# Side-chain changes in a minibinder against the ATP synthase epsilon chain

A site built largely from β-strands asks a binder to cover exposed nonpolar side chains while accommodating the charges among them. On the ATP synthase epsilon chain from Rhodospirillales, leucine, valine, phenylalanine and a loop proline share such a surface with acidic residues and arginines.

The target sequence is: MLWPRASVWPKRRPERHGRAERSDHGMAAETILLEIVTPVRLMRSESVHLAVLPGESGNLGVLPRHAPLLSSLRPGTIDIHDERMKVVDQIFVEQGFVDVIPERCTVLAEVAIPMKDISRDYAEERLKRATDALMVAETFGARQGAERELRAAEAMTAAVDEYQKRQQG

The starting binder, a helical design of 70 residues, is: MSKKKAQKAMKKYMRLLIKLIKNNASDEEKIKLYNEFEKDFNEFPEDEDVFETLEEFKRGLRGFFEFLLQ

The predicted pose of the binder on its target:
């Protein structure tokens, strides 16, 4: 595994889900340790059955015994699934990286906020500020920064939309 | 070759940074790691394939260090 932008998800292992669990002990679903680290603290440390990460080239599904991988993350949600593969938790991240080994998935993120803690008002205010900042950017550097913030704000707004729909169903 | 070396360095500094955060490291330790990070990454060759991904990685980690050293 040389570089995260290509082939980060092993597309040639379609039978990985389900069968590995059966061949090990046949009793309990296997888990992998998910750690989410921010500059402030270790935000999350728990064993999960599947984590789906917002990889730069597309969503990354991480299961137990996943091959080693280092990748950057785009702004978006980490979806945590239970043993029935239902999404039971979502954490919004931005400016992050993931380091995967077979036993552990570690996310380093500048921002990690559980979706339950993000209101639509906050997401909409952030989007407005990012849009306004882009309108008044006078230098190339200011414009690039505003565009990065706009992409994060757009991702957060989309994540809130999806989260609220999931809560209603 | 240089992609392999760059990726190995990226993993090294990511893991060291995580360790500092988990251990509530002092500002001196954070600054020392930041200086080592900048030194190592300034010595990487400017290969086009490595350069684009390396610059993205450098920007992300530099942001982490800046936030961490507030």
């Amino acid at each position: 595994m040389l570089w995260p932008r290509a082939s980060v998800w092993p597309k040639r292992r379609p039978e990985r889900h389900g069968r590995a669990e059966r061949s090990d002990h046949g009793m309990a679903a296997e888990t992998i340790l998910l750690e989410i680290v921010t500059p402030v603290r270790l935000m999350r440390s728990e064993s999960v059955h599947l984590a789906v990460l917002p990889g730069e080239s597309g969503n990354l599904g991480v299961l137990p015994r996943h091959a080693p991988l280092l990748s950057s993350l785009r702004p978006g949600t980490i979806d945590i699934h239970d043993e029935r593969m239902k999404v039971v938790d979502q954490i919004f991240v931005e400016q992050g990286f993931v380091d995967v080994i077979p036993e552990r998935c570690t996310v380093l993120a500048e921002v990690a906020i559980p979706m339950k803690d993000i209101s639509r008002d906050y997401a909409e205010e952030r989007l407005k500020r990012a849009t306004d900042a882009l309108m008044v950017a006078e230098t190339f550097g200011a414009r690039q920064g505003a565009e990065r913030e706009l992409r994060a704000a757009e991702a957060m707004t989309a994540a809130v939309d999806e989260y609220q729909k999931r809560q209603q169903g | 070759m240089s992609k392999k070396k760059a990726q190995k360095a990226m993993k090294k500094y990511m893991r060291l940074l995580i360790k500092l955060i988990k251990n509530n490291a002092s500002d001196e330790e954070k600054i020392k790691l930041y200086n080592e990070f900048e030194k190592d990454f300034n010595e990487f060759p400017e290969d086009e394939d490595v350069f684009e991904t390396l610059e993205e990685f450098k920007r992300g980690l530099r942001g982490f260090f800046e936030f961490l050293l507030q």

All structures and effects on binding come from a structure prediction model, so they are plausible estimates and not measurements. Each round modifies the baseline, the best design so far, and is compared with it.

## Round 1: Q7M/I18Y

Q7M/I18Y is predicted to be deleterious and is not kept. In binder helix 1, Gln7 grazes target Leu70, while Ile18 rests on target Val37, Thr106 and Leu108. The variant cannot be placed reliably on the target. Tyrosine may be too bulky for this patch, although the two changes are not separated.

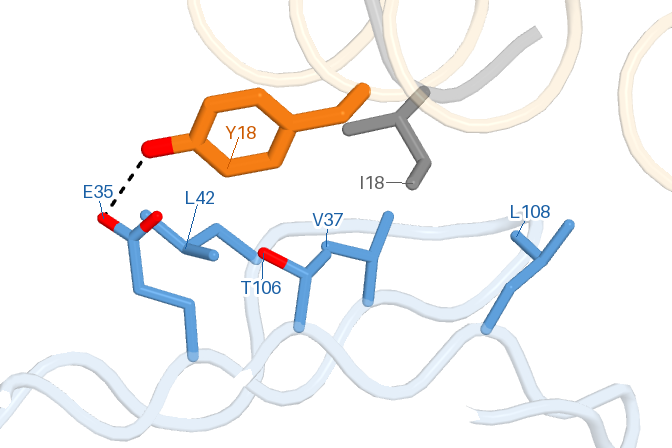
I18Y beside target Val37, Thr106 and Leu108, with the old side chain gray, the new one orange and target residues blue. Here and below, any dashes link polar atoms that lie close in one sampled model; a bond that most other predictions lack is treated as absent in the text.

## Round 2: K11D/E56N

With K11D/E56N, predicted affinity decreases, and the baseline stands. Binder Lys11 originally lies against target Leu70, and binder Glu56, in helix 3, sits near the target's own Glu56. Asparagine should relieve that repulsion, so the short, acidic Asp11 may be the liability, but there is no dependable pose to confirm this.

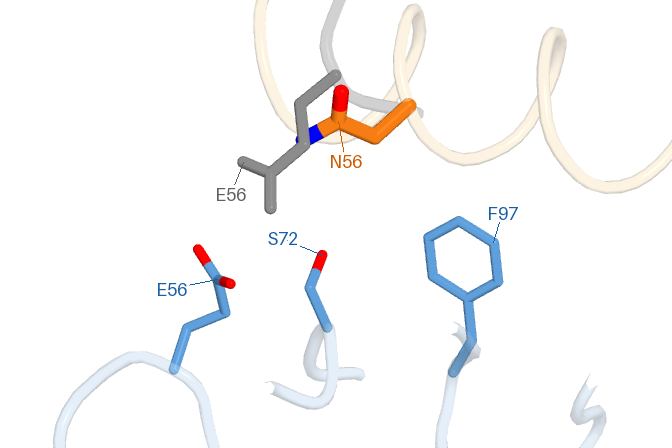
Binder change E56N near target Glu56, Ser72 and Phe97.

## Round 3: R15V/I21T

R15V/I21T is inferior by the score and is discarded. In helix 1, binder Arg15 forms a salt bridge with target Asp99, and binder Ile21 meets target Val37, Pro39 and Arg41. The variant's placement is uncertain; losing either the positive charge or the nonpolar surface could be responsible.

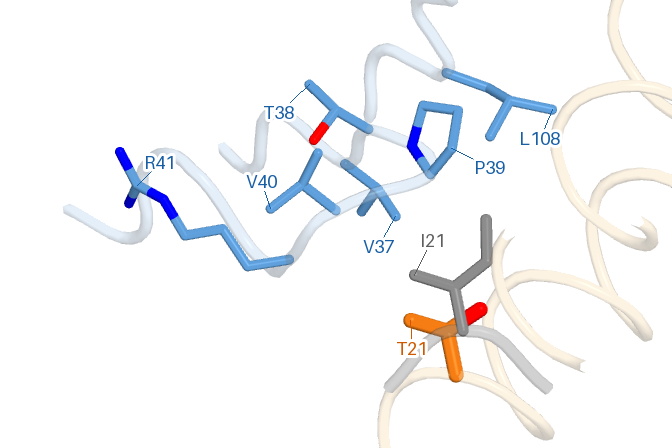
I21T with target Val37, Pro39 and Arg41.

## Round 4: I21M

I21M alone reduces predicted binding, so isoleucine stays. No reliable binding mode emerges. Since methionine is also nonpolar, the surface around target Val37 and Pro39 seems to discriminate by shape.

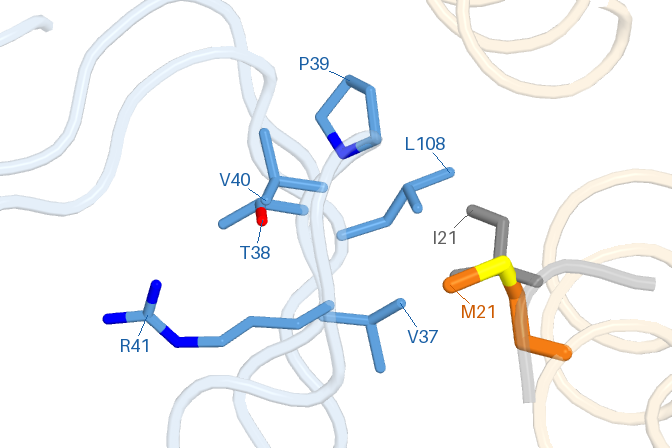
I21M beside the target segment from Val37 to Arg41.

## Round 5: K4Q

K4Q is predicted to be neutral and is not adopted. Neither side chain at this early helix 1 position makes lasting contact with the target, consistent with a dispensable charge.

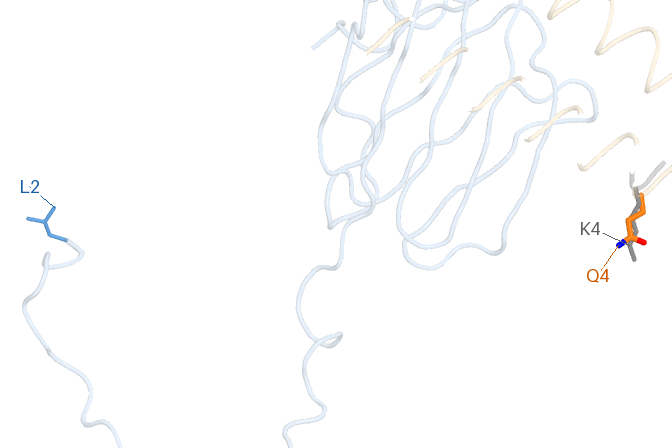
K4Q shown with target Leu2.

## Round 6: K11T/M14F

Predicted affinity increases greatly with K11T/M14F, which becomes the baseline. In helix 1, binder Met14 contacts target Phe97, Val98, Asp99 and Leu108; Phe14 covers target Leu70, Phe97, Asp99, Thr106 and Leu108. Binder Thr11 only brushes target Leu70 and Asp99, and binder Phe64 gains target Gln95. The broad aromatic ring plausibly spans the strands better and takes over the Leu70 contact from binder Lys11, though neither change is tested alone.

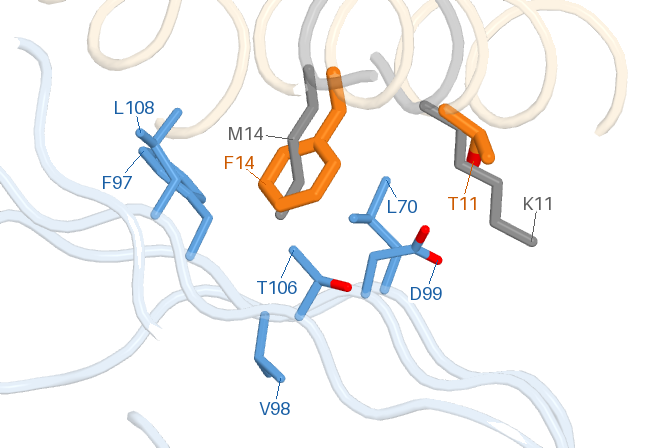
K11T/M14F with target Leu70, Phe97, Asp99, Thr106 and Leu108.

## Round 7: L17R

L17R is predicted to be strongly deleterious and is rejected. Binder Leu17, in helix 1, lies against target Leu108, whereas the arginine variant has no trustworthy pose. The cost of burying a charge in a nonpolar contact is a likely cause.

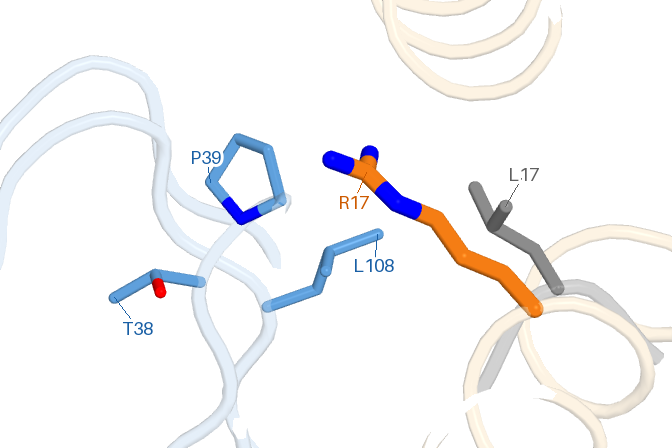
L17R near target Thr38, Pro39 and Leu108.

## Round 8: T11S/F64A

Predicted binding is reduced by T11S/F64A, and the baseline holds. From helix 3, binder Phe64 reaches target Pro39, Gln95, Phe97 and Leu108 through Glu110; alanine scarcely reaches Leu108. Binder Ser11 gains a hydrogen bond to target Asp99, while binder Phe14 loses target Leu70. The lost packing probably outweighs the new polar bond.

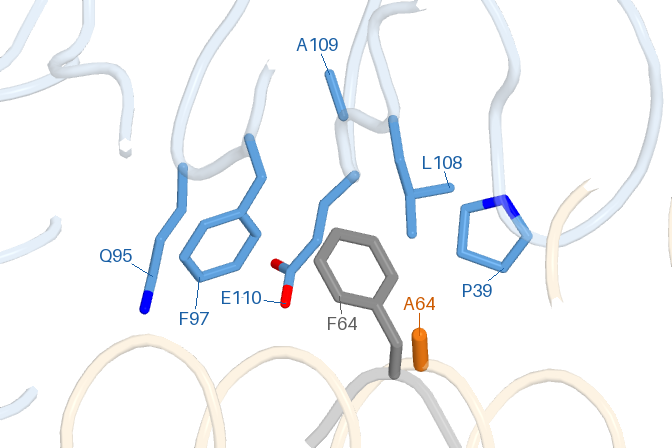
F64A with target Pro39, Phe97, Leu108 and Glu110.

## Round 9: I21M

On the Phe14-containing baseline, I21M is far inferior by the score and is again dropped. Binder Ile21 here contacts target Val37, Thr38, Pro39 and Arg41, and methionine leaves the pose unresolved. The repeat suggests that a flexible, unbranched chain substitutes poorly for isoleucine.

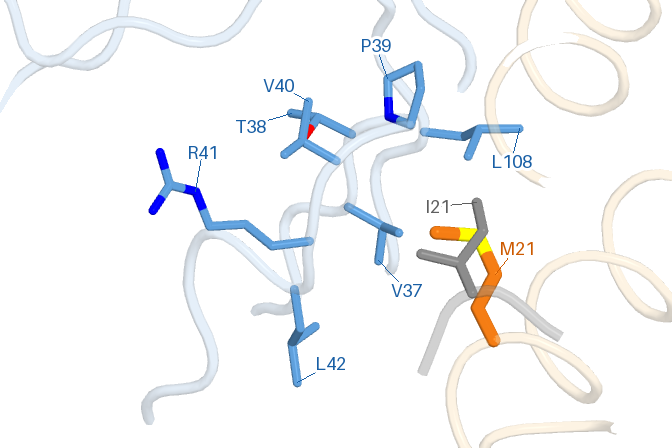
I21M among target Val37, Thr38, Pro39, Arg41 and Leu42.

## Round 10: N23E/T53I

N23E/T53I is predicted to be beneficial, and both changes are carried forward. Neither binder position 23 in helix 1 nor 53 in helix 3 touches the target consistently, before or after, so contacts do not explain the gain. Both new residues generally favor helices more than those they replace, which might stabilize the binder.

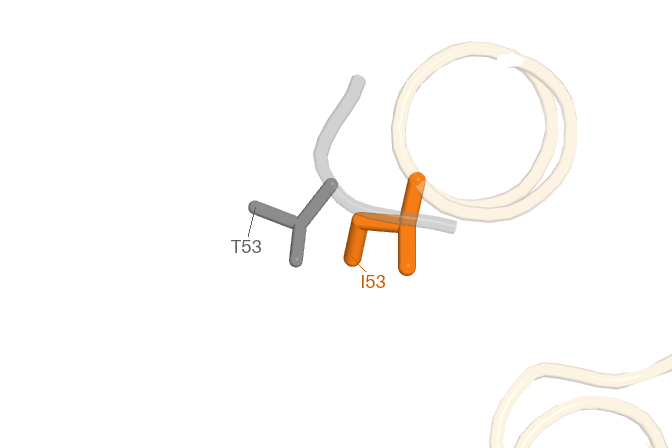
T53I, with no target residue near enough to draw.

## Round 11: T11D/L68M

Predicted affinity decreases sharply with T11D/L68M, which is discarded. Where binder Thr11 lightly touches target Leu70 and Asp99, Asp11 puts a negative charge beside Asp99. Binder position 68, in helix 3, contacts target Pro39 with either side chain. Binder Phe14 and Phe64 lose target Thr106 and Phe97, respectively. Repulsion would fit round 2 as well, although Asp11 never appears alone.

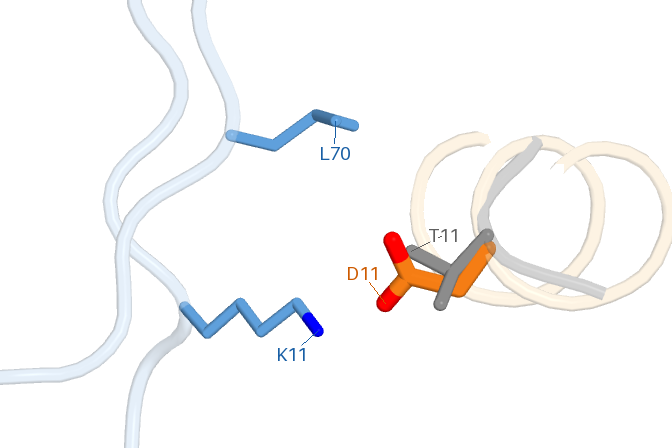
T11D near target Lys11 and Leu70, with the old binder superposed on the new pose.

## Round 12: L61M

L61M is superior by the score and joins the baseline. Binder Leu61, in helix 3, skims target Phe97 and Leu108, while methionine has no persistent target contact. The interface offers no clear explanation; packing within the binder may be involved.

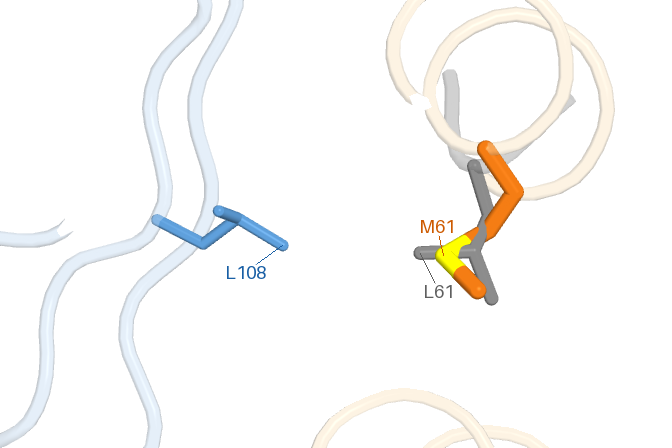
L61M shown with target Leu108.

## Round 13: L17V/I21L

L17V/I21L greatly reduces predicted binding and is not retained. The shorter binder Val17 nearly loses target Leu108, binder Leu21 keeps target Val37 and Pro39 but not Arg41, and the pose shifts. Even conservative changes appear to disturb this part of helix 1, though their individual shares are unknown.

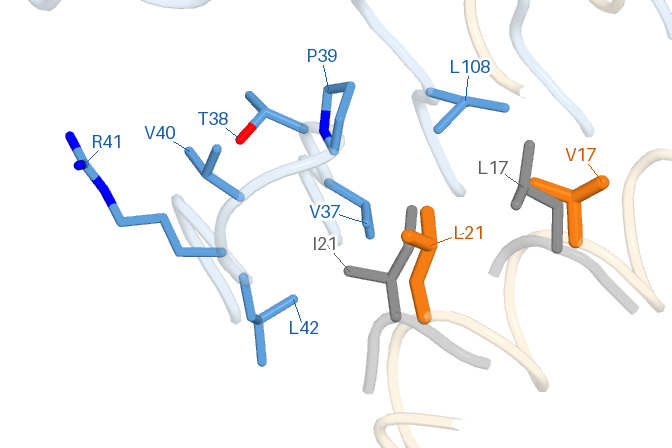
L17V/I21L with target Val37, Pro39, Arg41 and Leu108.

## Round 14: F67Y

Predicted binding is unchanged by F67Y, so phenylalanine remains. Either ring at this helix 3 position rests on target Pro39, and the hydroxyl apparently adds little.

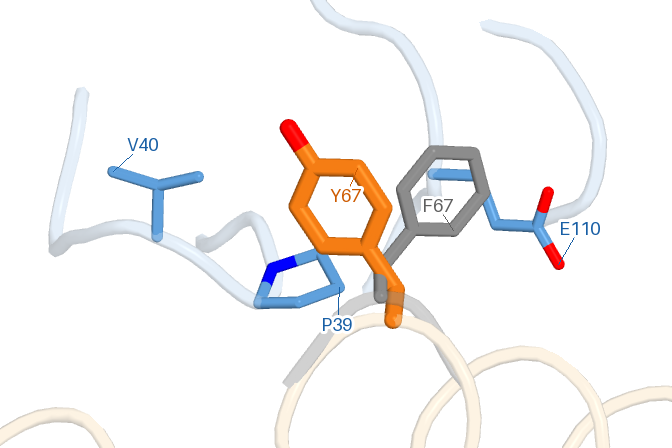
F67Y beside target Pro39, Val40 and Glu110.

## Round 15: I18V/G60V

I18V/G60V improves predicted binding and becomes the baseline. Binder Val18 preserves the contacts with target Val37, Thr106 and Leu108. In helix 3, binder Gly60 hardly meets target Phe97 and Glu110, whereas valine settles against Gln95 and Phe97. Filling this space may explain the gain, but the changes are not separated.

Other contacts also adjust. Binder Met10, Lys22 and Ile53 gain target Leu70, Leu42 and Phe97, respectively, and binder Ile21 loses target Pro39. Binder Glu56 moves away from target Glu56 and gives up a hydrogen bond to target Ser72.

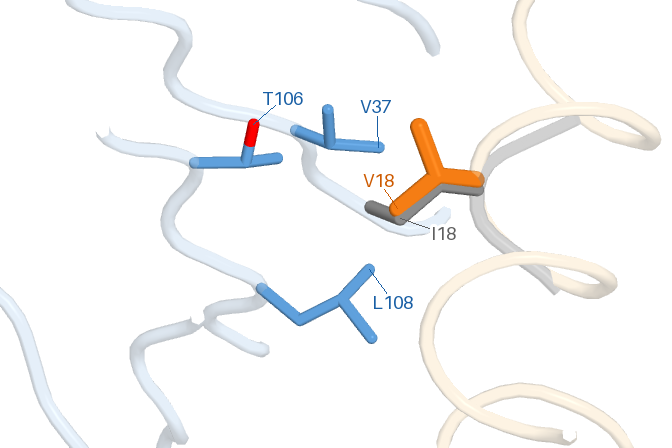
I18V with target Val37, Thr106 and Leu108.

## Round 16: R59M/F67Y

R59M/F67Y is equivalent by the score and is not adopted. In helix 3, binder Arg59 sits near the like-charged target Arg148, against which methionine packs instead. Binder Tyr67 keeps target Pro39 and Val40, and binder Val60 adds target Gly96. The apparent repulsion may cost little because solvent screens it.

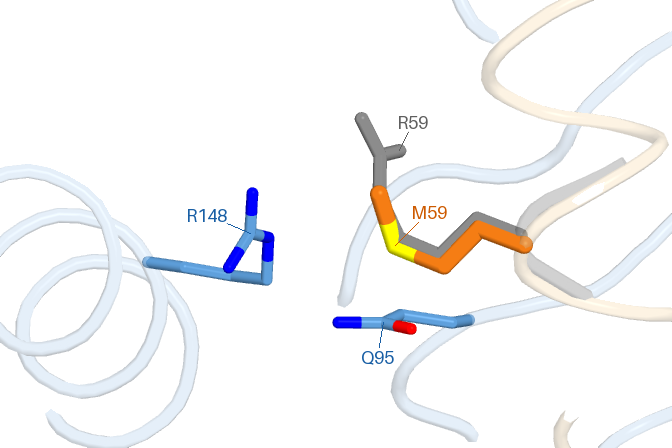
R59M near target Gln95 and Arg148.

## Round 17: Q7N/F67E

Q7N/F67E is predicted to be neutral, leaving the baseline in place. Binder Asn7, like glutamine, grazes target Leu70. Binder Glu67 keeps target Pro39, loses Val40 and approaches the acidic Glu110, while binder Val18 loses target Val37. Such tolerance suggests that position 67 is peripheral.

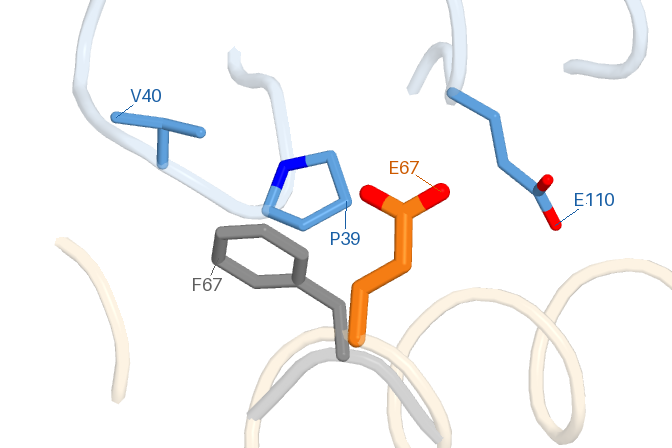
F67E with target Pro39, Val40 and Glu110.

## Round 18: Q7N

Predicted affinity stays about level with Q7N alone, and glutamine is retained. Both amides make only glancing contact with target Leu70, and a new contact between binder Val60 and target Gly96 brings no evident benefit.

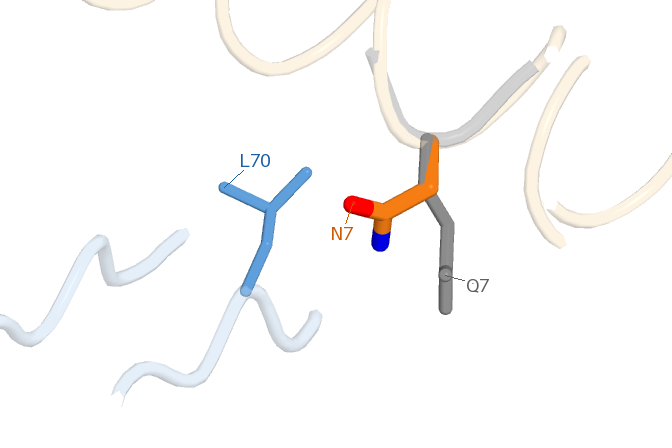
Q7N beside target Leu70.

## Round 19: G63V

G63V leaves predicted binding essentially unchanged and is not kept. In helix 3, valine turns a marginal contact with target Glu110 into packing, and binder Arg59 gains a salt bridge to that glutamate. These contacts may be too exposed to contribute much.

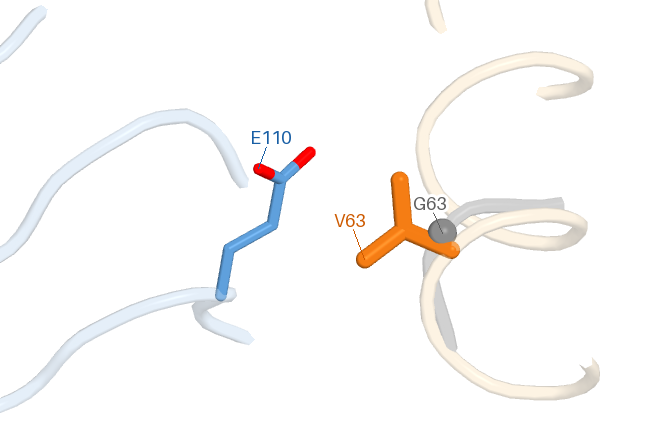
G63V beside target Glu110.

## The design with K11T/M14F/I18V/N23E/T53I/G60V/L61M

The best design is the baseline from round 15, which includes the changes from rounds 6, 10 and 12. It is far superior to the start by the score, and its interface is predicted with confidence.

Its sequence is: MSKKKAQKAMTKYFRLLVKLIKENASDEEKIKLYNEFEKDFNEFPEDEDVFEILEEFKRVMRGFFEFLLQ

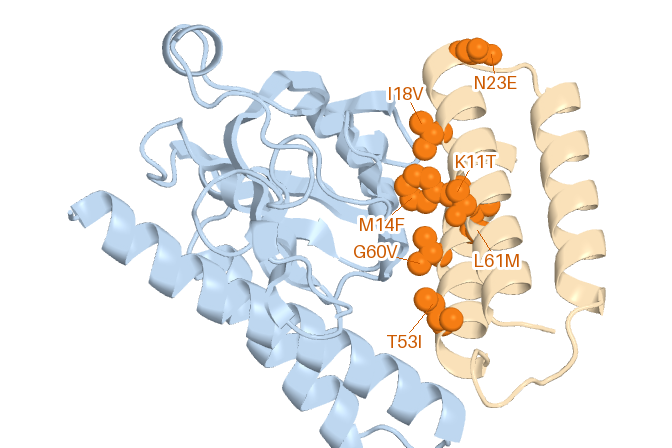
The final complex, with the target pale blue, the binder pale orange and side chains that differ from the start as orange spheres.

## What the target asks of a binder

The predictions favor a closely fitted nonpolar face on binder helices 1 and 3. Binder Phe14 spans target Leu70, Phe97 and Leu108, and binder Phe64 covers target Pro39 and Leu108 through Glu110. Aliphatic binder residues surround these rings: Leu17 on target Leu108, Val18 and Ile21 on target Val37, and Val60 on target Phe97. Binder Arg15 and Lys22 supply positive partners for target Asp99 and Glu35, and binder position 11 carries a small, neutral threonine. Several of these preferences rest on paired changes, and the gains from N23E/T53I and L61M arise without new target contacts.

The predictions disfavor binders with arginine at 17 or methionine at 21 and, on paired evidence, aspartate at 11, tyrosine at 18, alanine at 64, R15V/I21T or L17V/I21L. Binder positions 4, 7, 59, 63 and 67 tolerate the changes tried, but offer no predicted gain.